# Substitutions in a nanobody directed at an FeS cluster biogenesis domain-containing protein

A loop leucine, approached by two binder loops at once, marked the site studied on the target, an FeS cluster biogenesis domain-containing protein. Around it lay both nonpolar and charged side chains.

Target sequence: MELHISSLAKERLKKSLGDQPGYFKLFYDTEGCGCNGIIVILIVDQPEQFDVEIDSNLFPFLVDPKQQHNLDESMKLDAEENYPAYKLSSDSNSFGSNIRVRDIRGSKTTTDESSSCLLS

Starting nanobody (VHH) sequence: EVQLVESGGGLVQPGGSLRLSCAASGFTGKLGAMSWVRQAPGKGLEWVATIGGSIAEADYVDSVKGRFTISRDNAKKSLYLQMNSLRAEDTAVYYCAKAAYRNLPFLYRGQGTLVTVSS

Here is the predicted structure of the unmutated complex.
């Protein structure tokens, strides 16, 4: 499984990572709204026990192997030029075009907004 | 079993060069992104450089840009660091590491190779 990260996407992801330790993780989130799942880019403190690495042209992404079957063997991650969203695709599929980064490092997100399906 | 073995360290004068090697074994499939990190005496780990797996792009810490070059040979499952114009502050134990990038966490690292830059 491979991920080609565009130059603009690399620059923006580096900014989102900042100076604090973290890992990028590609996550298919089904819990937030009870709808069809959405792809998000997580920044996490630690890999989970069974996380695997997606190979890339620079920095690695993690993925839960249970979610790997929802993806293709070769994918592209592009950034939108005018706003902070990403597009994940392959030659044959699109996996989302308004993908956002969600930084969950520090684990103390006192958020209850995850309990409601807020349509953005 | 997964192993990363660094070599090529030694004593060198300021302005000199060294080439570090890392041999990887025990991985199933592709190695993916690989990095060099270093630990100076009495200091914490510092990220030095990362090279990607598929289209081997590289990134470096600012203090080594223009002096160090990371490269890889996927057929040999090997990682390299060419170090030129060495300075005393480059003295450290150098580790090759998997999945490390800038702000350090890594999945695996080797036992290290010592580089001493001293006149």

The structures and binding effects described here were model predictions, and experiments might show otherwise. Numbering was sequential along each chain, following no antibody scheme.

That leucine, target L58, initially met binder D59 in CDR2 and Y101 in CDR3, while CDR1 reached target E2 and E53. Each substitution was made in the binder and compared with the baseline, the best design up to that point.

## G53→H

In CDR2, G53 shared a backbone hydrogen bond with target S56. There was reason to expect that G53→H made binding weaker. The variant could not be placed reliably on the target, but such close pairing of backbones plausibly left little room for a ring.

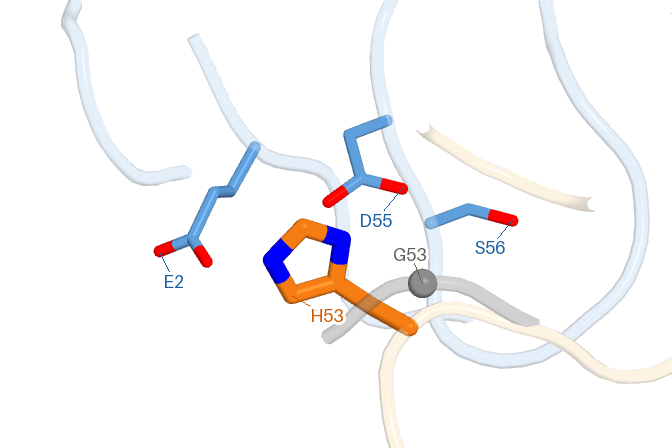
G53→H laid onto the baseline pose near target E2, D55 and S56, with the old side chain gray, the new one orange and target residues blue. Each close-up shows one of several predicted models, with close polar atoms joined by dashes; only those that persist from model to model count as bonds in the text.

## A33→V

A33 in CDR1 hydrogen-bonded through its backbone to target E53. Once A33→V was introduced, the modelled interaction strengthened greatly, and the variant became the baseline. Valine kept the bond and nestled against target S56, L58 and P60. Binder A99 and Y101 also gained contact with P60, and N103 with target L17. The added methyl groups probably filled a gap between the proteins.

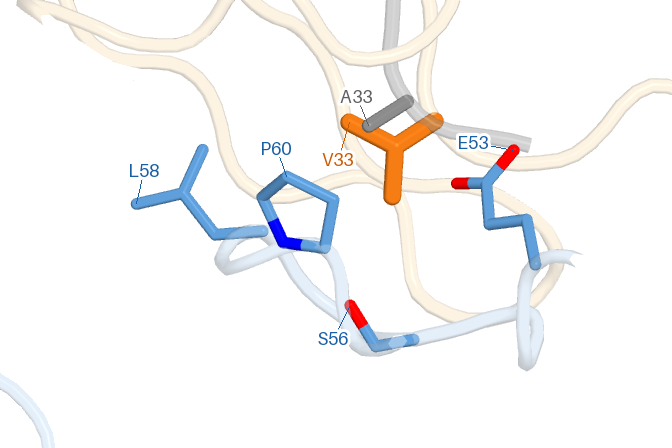
A33→V with target E53, S56, L58 and P60.

## E57→T

E57 in CDR2 formed a salt bridge with target K10 and lay against target N57, to which it also hydrogen-bonded. Predicted affinity was severely compromised by E57→T. No dependable binding geometry emerged, although a short, neutral threonine presumably could not replace the link to the lysine.

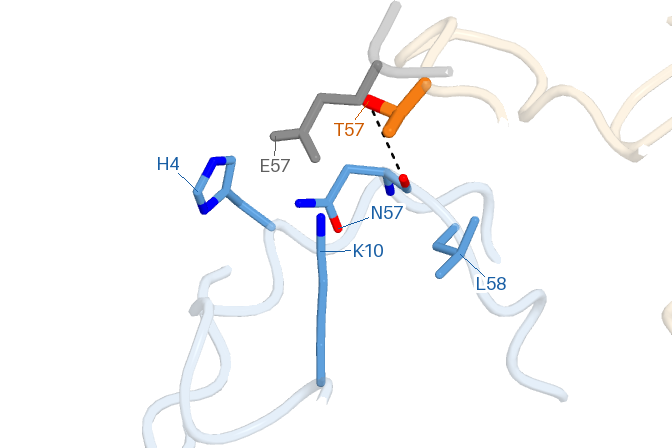
E57→T with target H4, K10, N57 and L58.

## L31→K

L31 in CDR1 only grazed target E53. The L31→K variant was predicted to bind less avidly than the baseline. Lysine merely brushed target D55, while binder K30 lost its salt bridge to target E2 and V33 its contact with target S56. The cost therefore seemed indirect, perhaps arising from a shift in the loop.

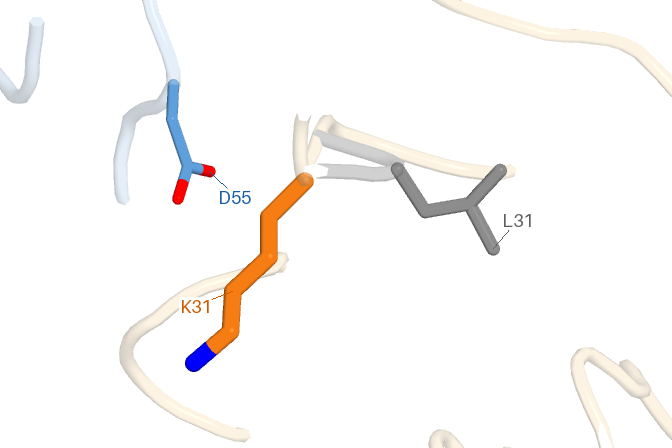
L31→K with target D55.

## A99→R

A99 in CDR3 rested against target P60. With A99→R, there was reason to expect much weaker binding. Arginine skimmed target P47, E53, P60 and L62 without forming a salt bridge. Binder V33, G53 and L107 lost contacts with target S56, D55 and Y23, respectively, suggesting that the long side chain disturbed the fit broadly.

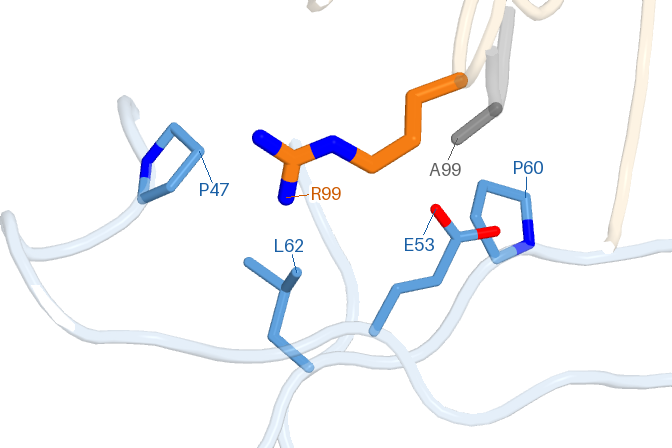
A99→R with target P47, E53, P60 and L62.

## Y101→N

Y101 in CDR3 lay against target K14, L58, F59 and P60. Once Y101→N was made, the computed interaction weakened sharply. Asparagine hydrogen-bonded to the backbone of target G22, but tyrosine's contacts vanished. Binder A99 also parted from target P60, and N103 and L104 from target L17. A polar bond appeared to be poor compensation for covering this largely nonpolar patch.

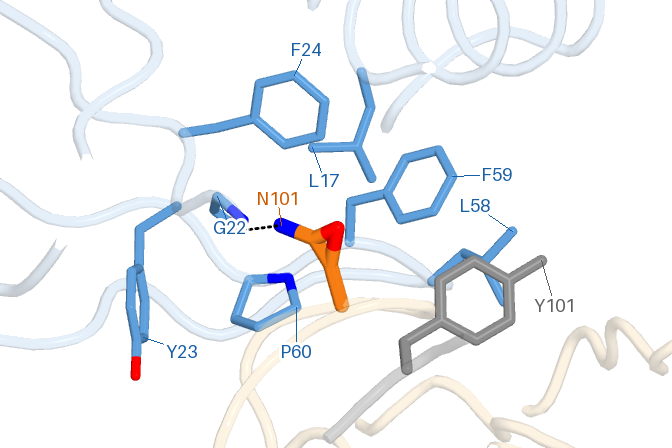
Y101→N with target L17, G22, L58, F59 and P60.

## G52→Y

G52 in CDR2 made only faint contact with target S56, N57 and L58. Predicted affinity for G52→Y was greatly reduced, and the binder's placement became uncertain. Glycine's sparse contacts probably reflected its smallness in a space too narrow for tyrosine.

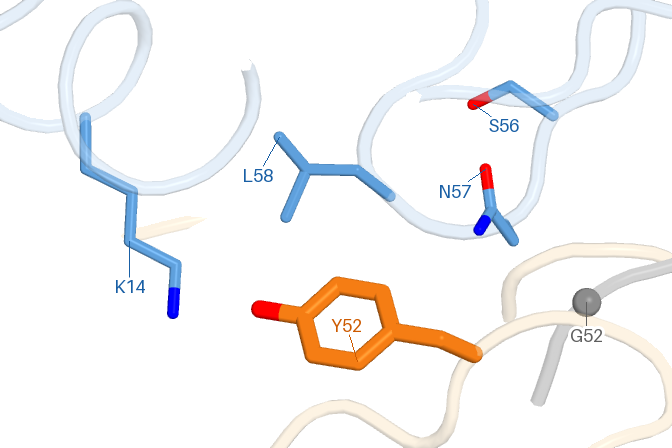
G52→Y with target K14, S56, N57 and L58.

## V33→R

V33 in CDR1 combined a backbone hydrogen bond to target E53 with packing against target S56, L58 and P60. The V33→R variant was expected to bind far less avidly than the baseline. No reliable complex was obtained. A space suited to valine was presumably too small and too nonpolar for arginine, despite the nearby glutamate.

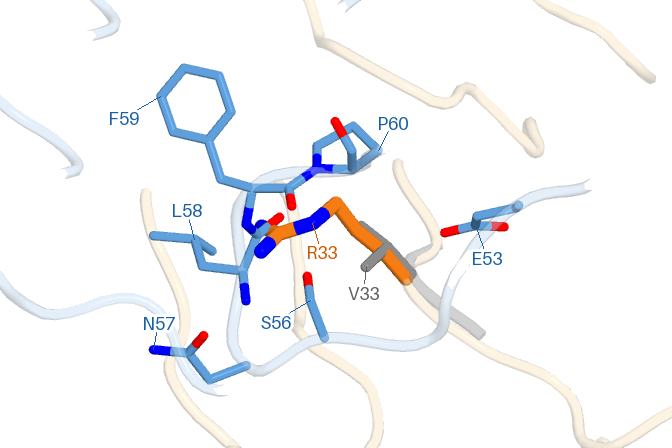
V33→R laid onto the baseline pose near target E53, S56, L58 and P60.

## E57→K

E57→K reversed the charge of the CDR2 glutamate that engaged target K10 and N57. There was reason to expect that it made binding much weaker. The geometry was too uncertain to interpret, but repulsion between the new lysine and K10 was a plausible cause.

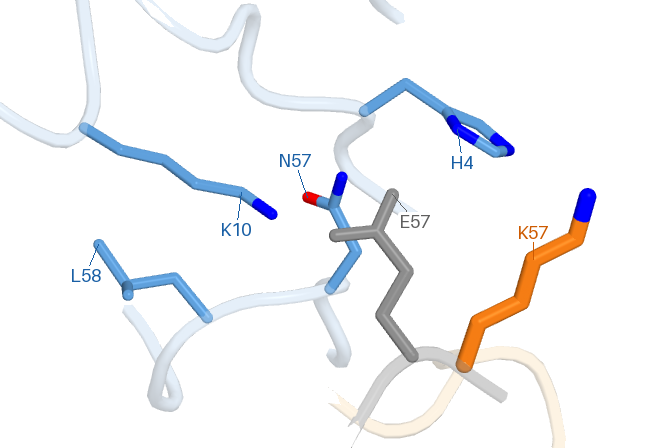
E57→K with target H4, K10, N57 and L58.

## E57→F

E57→F put an aromatic ring where glutamate had bonded to target K10 and N57. Once it was introduced, the modelled interaction weakened greatly. Phenylalanine leaned on target N57 and L58 without making polar bonds, and binder V33 lost its links to target E53, S56 and L58. Nonpolar bulk apparently could not stand in for the carboxylate.

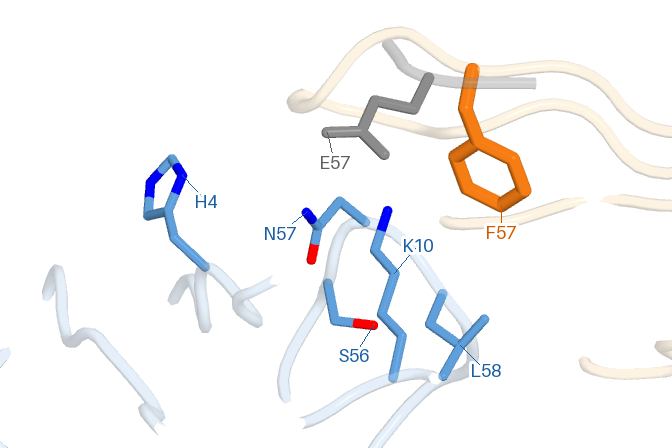
E57→F with target H4, K10, S56, N57 and L58.

## F106→P

F106 in CDR3 scarcely reached target Y23. Predicted affinity improved with F106→P, which was carried forward. Proline was equally peripheral, but binder V33 gained packing with target E53 and Y101 a hydrogen bond to target K14. Meanwhile, binder I55 and P105 lost contact with target H4 and G22, respectively. These mixed changes did not explain the gain, though proline may have stiffened CDR3 in a favorable shape.

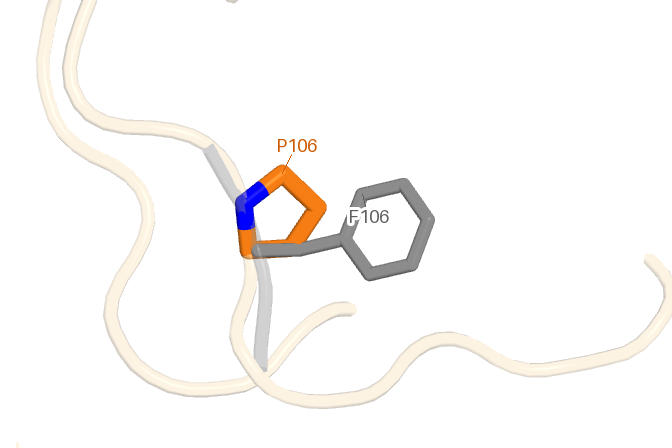
F106→P, with no target residue close enough to be drawn.

## A99→G

A99→G removed the methyl group from the CDR3 alanine adjoining target P60. The variant was predicted to bind about as well as the baseline, which was retained. Glycine only brushed target E53 and P60. Binder I55 regained target H4, while the newly acquired contacts of V33 and Y101 lapsed. Set beside arginine, this result suggested that staying small mattered more than the methyl group itself.

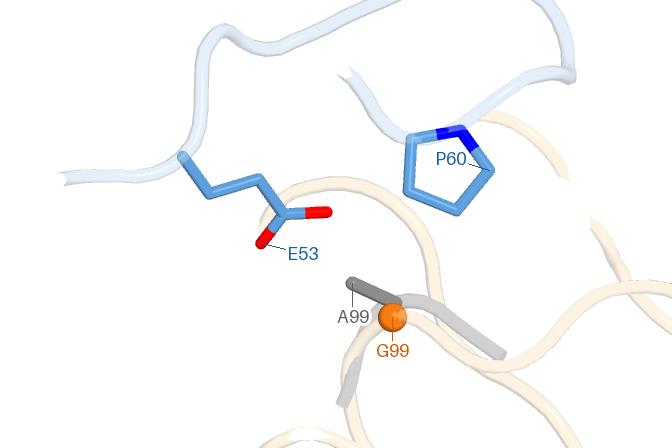
A99→G with target E53 and P60.

## V33→P

In this baseline, V33 of CDR1 touched target E53, S56 and L58 and kept its backbone bond to E53. There was reason to expect weaker binding from V33→P. Proline met target D55, S56 and L58, but the bond disappeared, probably because proline has no amide hydrogen to donate. Among other shifts, binder K30 gained contact with target D55, while A99 and L107 lost target P60 and L62, respectively.

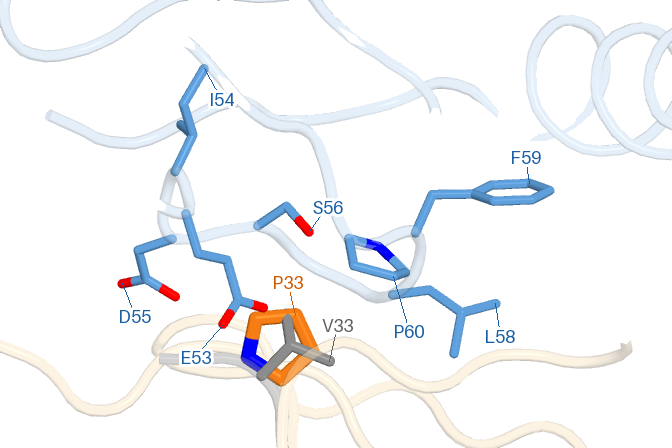
V33→P with target E53, D55, S56, L58 and P60.

## G53→Y

G53 in CDR2 still paired with the backbone of target S56. Once G53→Y was introduced, the computed interaction weakened severely, leaving no trustworthy arrangement of the two chains. As with histidine, the ring probably crowded the target or disfavored a backbone conformation open to glycine.

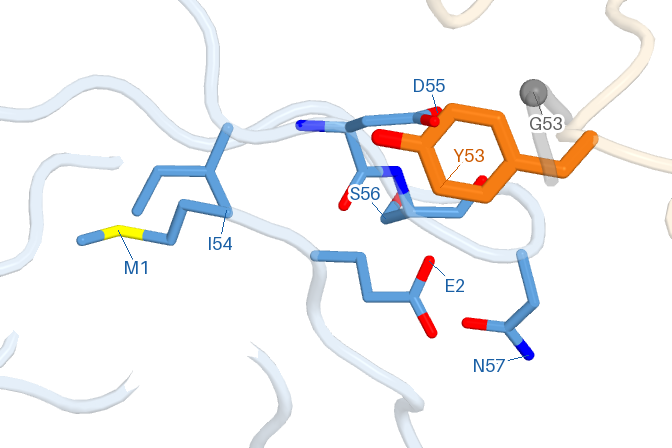
G53→Y laid onto the baseline pose near target E2, D55, S56 and N57.

## L104→I

L104 in CDR3 occupied a hydrophobic patch formed by target L17, F24, F59 and P60. Predicted affinity was greatly improved by L104→I, and this variant became the baseline. Isoleucine kept all those partners and added target Y23, although binder Y101 lost its hydrogen bond to target K14. Because the two residues are isomers, the gain probably came from shape, with branching nearer the backbone fitting the patch better.

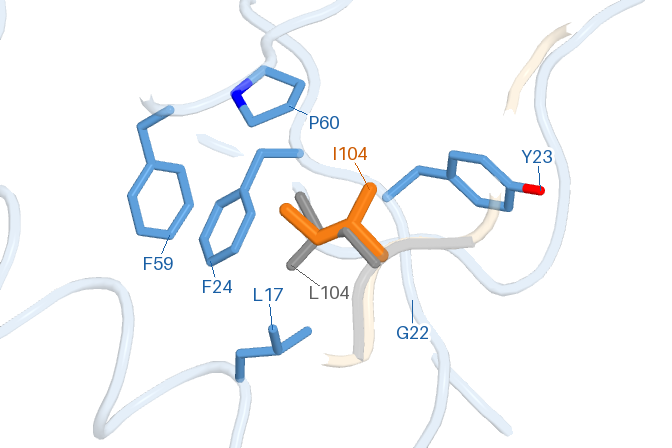
L104→I with target L17, Y23, F24, F59 and P60.

## V33→P revisited

With I104 present, binder V33 still bonded to target E53 and contacted target S56 and L58. The V33→P variant was again predicted to bind less avidly than the baseline. Proline touched the same residues but lacked the hydrogen bond, supporting the earlier interpretation. Elsewhere, binder N103 traded packing with target D19 and Q20 for a bond to the Q20 backbone, and binder L107 reached target P47.

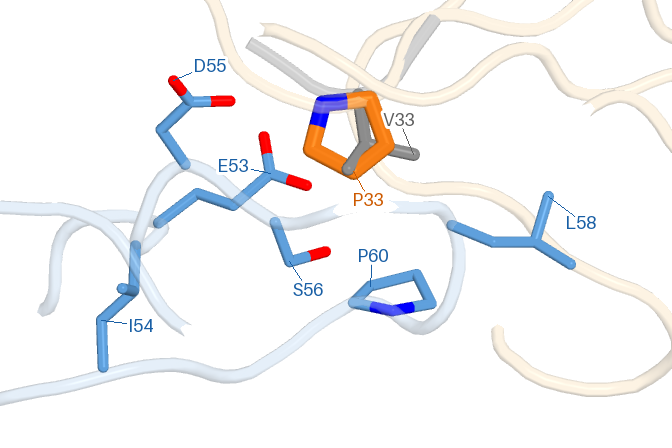
V33→P with target E53, I54, D55, S56, L58 and P60.

## E57→K revisited

E57 in CDR2 held its salt bridge to target K10, along with backbone and side-chain hydrogen bonds to target N57. There was again reason to expect that E57→K made binding much weaker. Those interactions were lost, and binder L107 gained contact with target P47. The new lysine sat near K10, consistent with repulsion, although the threonine and phenylalanine variants implied that losing the carboxylate was costly in itself.

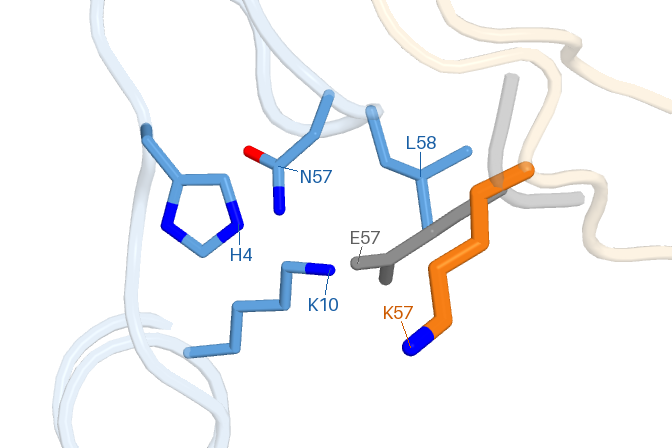
E57→K with target H4, K10, N57 and L58.

## G32→Q

G32 in CDR1 lightly touched target E53 and D55. Once G32→Q was introduced, the modelled interaction persisted at about the same strength, and the baseline was kept. Glutamine lay against both residues and hydrogen-bonded to the E53 backbone, while binder K30 gained a salt bridge to D55. The added contacts brought no evident benefit, perhaps because ordering polar groups and stripping their water offset the gain.

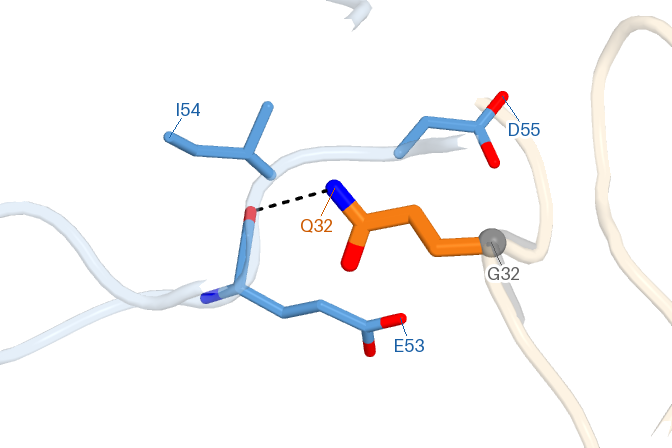
G32→Q with target E53, I54 and D55.

## P106→I

P106 in CDR3 made only marginal contact with target Y23. Predicted affinity was severely compromised by P106→I. Isoleucine likewise just grazed Y23. Binder V33 and P105 gained contacts with target P60 and G22, whereas A99 and L107 lost theirs with target E53 and L62. Since phenylalanine, proline and isoleucine all contributed so little direct contact, loop conformation was the likelier basis for preferring proline.

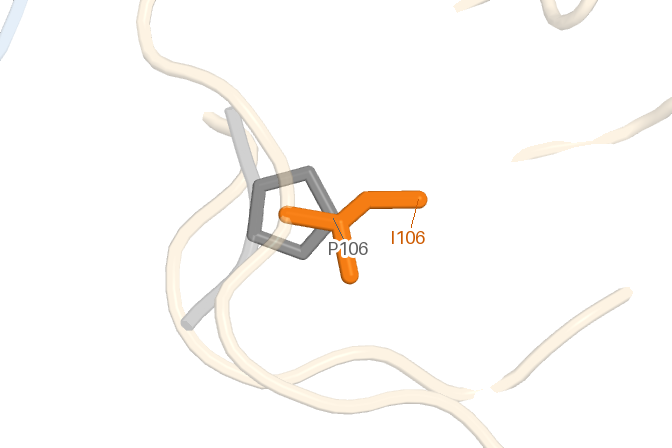
P106→I, with no target residue close enough to be drawn.

## A33→V/L104→I/F106→P

The best design overall carried A33→V/L104→I/F106→P. It was predicted to bind far more strongly than the starting nanobody, and its interface was modelled with confidence.

Final sequence: EVQLVESGGGLVQPGGSLRLSCAASGFTGKLGVMSWVRQAPGKGLEWVATIGGSIAEADYVDSVKGRFTISRDNAKKSLYLQMNSLRAEDTAVYYCAKAAYRNIPPLYRGQGTLVTVSS

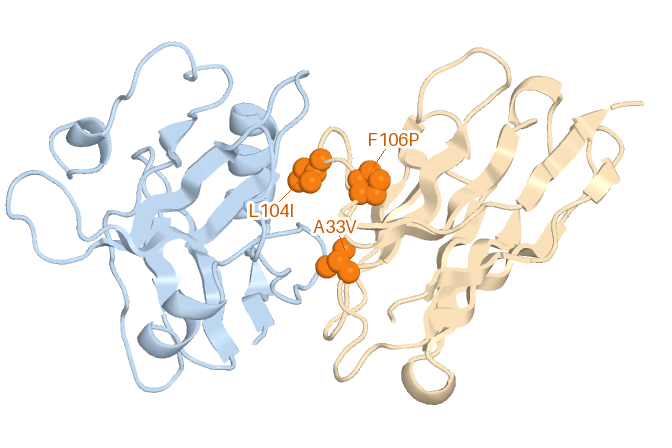
The whole final complex, with the target pale blue, the binder pale orange and the side chains of A33→V/L104→I/F106→P as orange spheres.

The predictions favored a binder that covered the target's nonpolar surface with closely fitting side chains. These were a compact valine at position 33 against target S56 and L58, an aromatic residue at 101 over target L58, F59 and P60, and isoleucine at 104 among target L17, Y23, F24, F59 and P60. Proline was preferred at binder position 106, probably for shaping CDR3.

Among polar features, they favored glutamate at binder position 57, facing target K10 and N57, and a backbone at 33 able to bond to target E53. Salt bridges from binder K30 and K98 to target E2 and E53, and bonds from binder N103 to the target backbone, completed this network, although those positions were not varied.

The predictions argued against rings in place of the glycines at binder positions 52 and 53, long basic side chains at 31, 33 and 99, proline at 33, and loss of the acid at 57 or the ring at 101. Glutamine at 32 and glycine at 99 were tolerated without benefit. Overall, they favored modest refinements of nonpolar shape over added bulk or positive charge.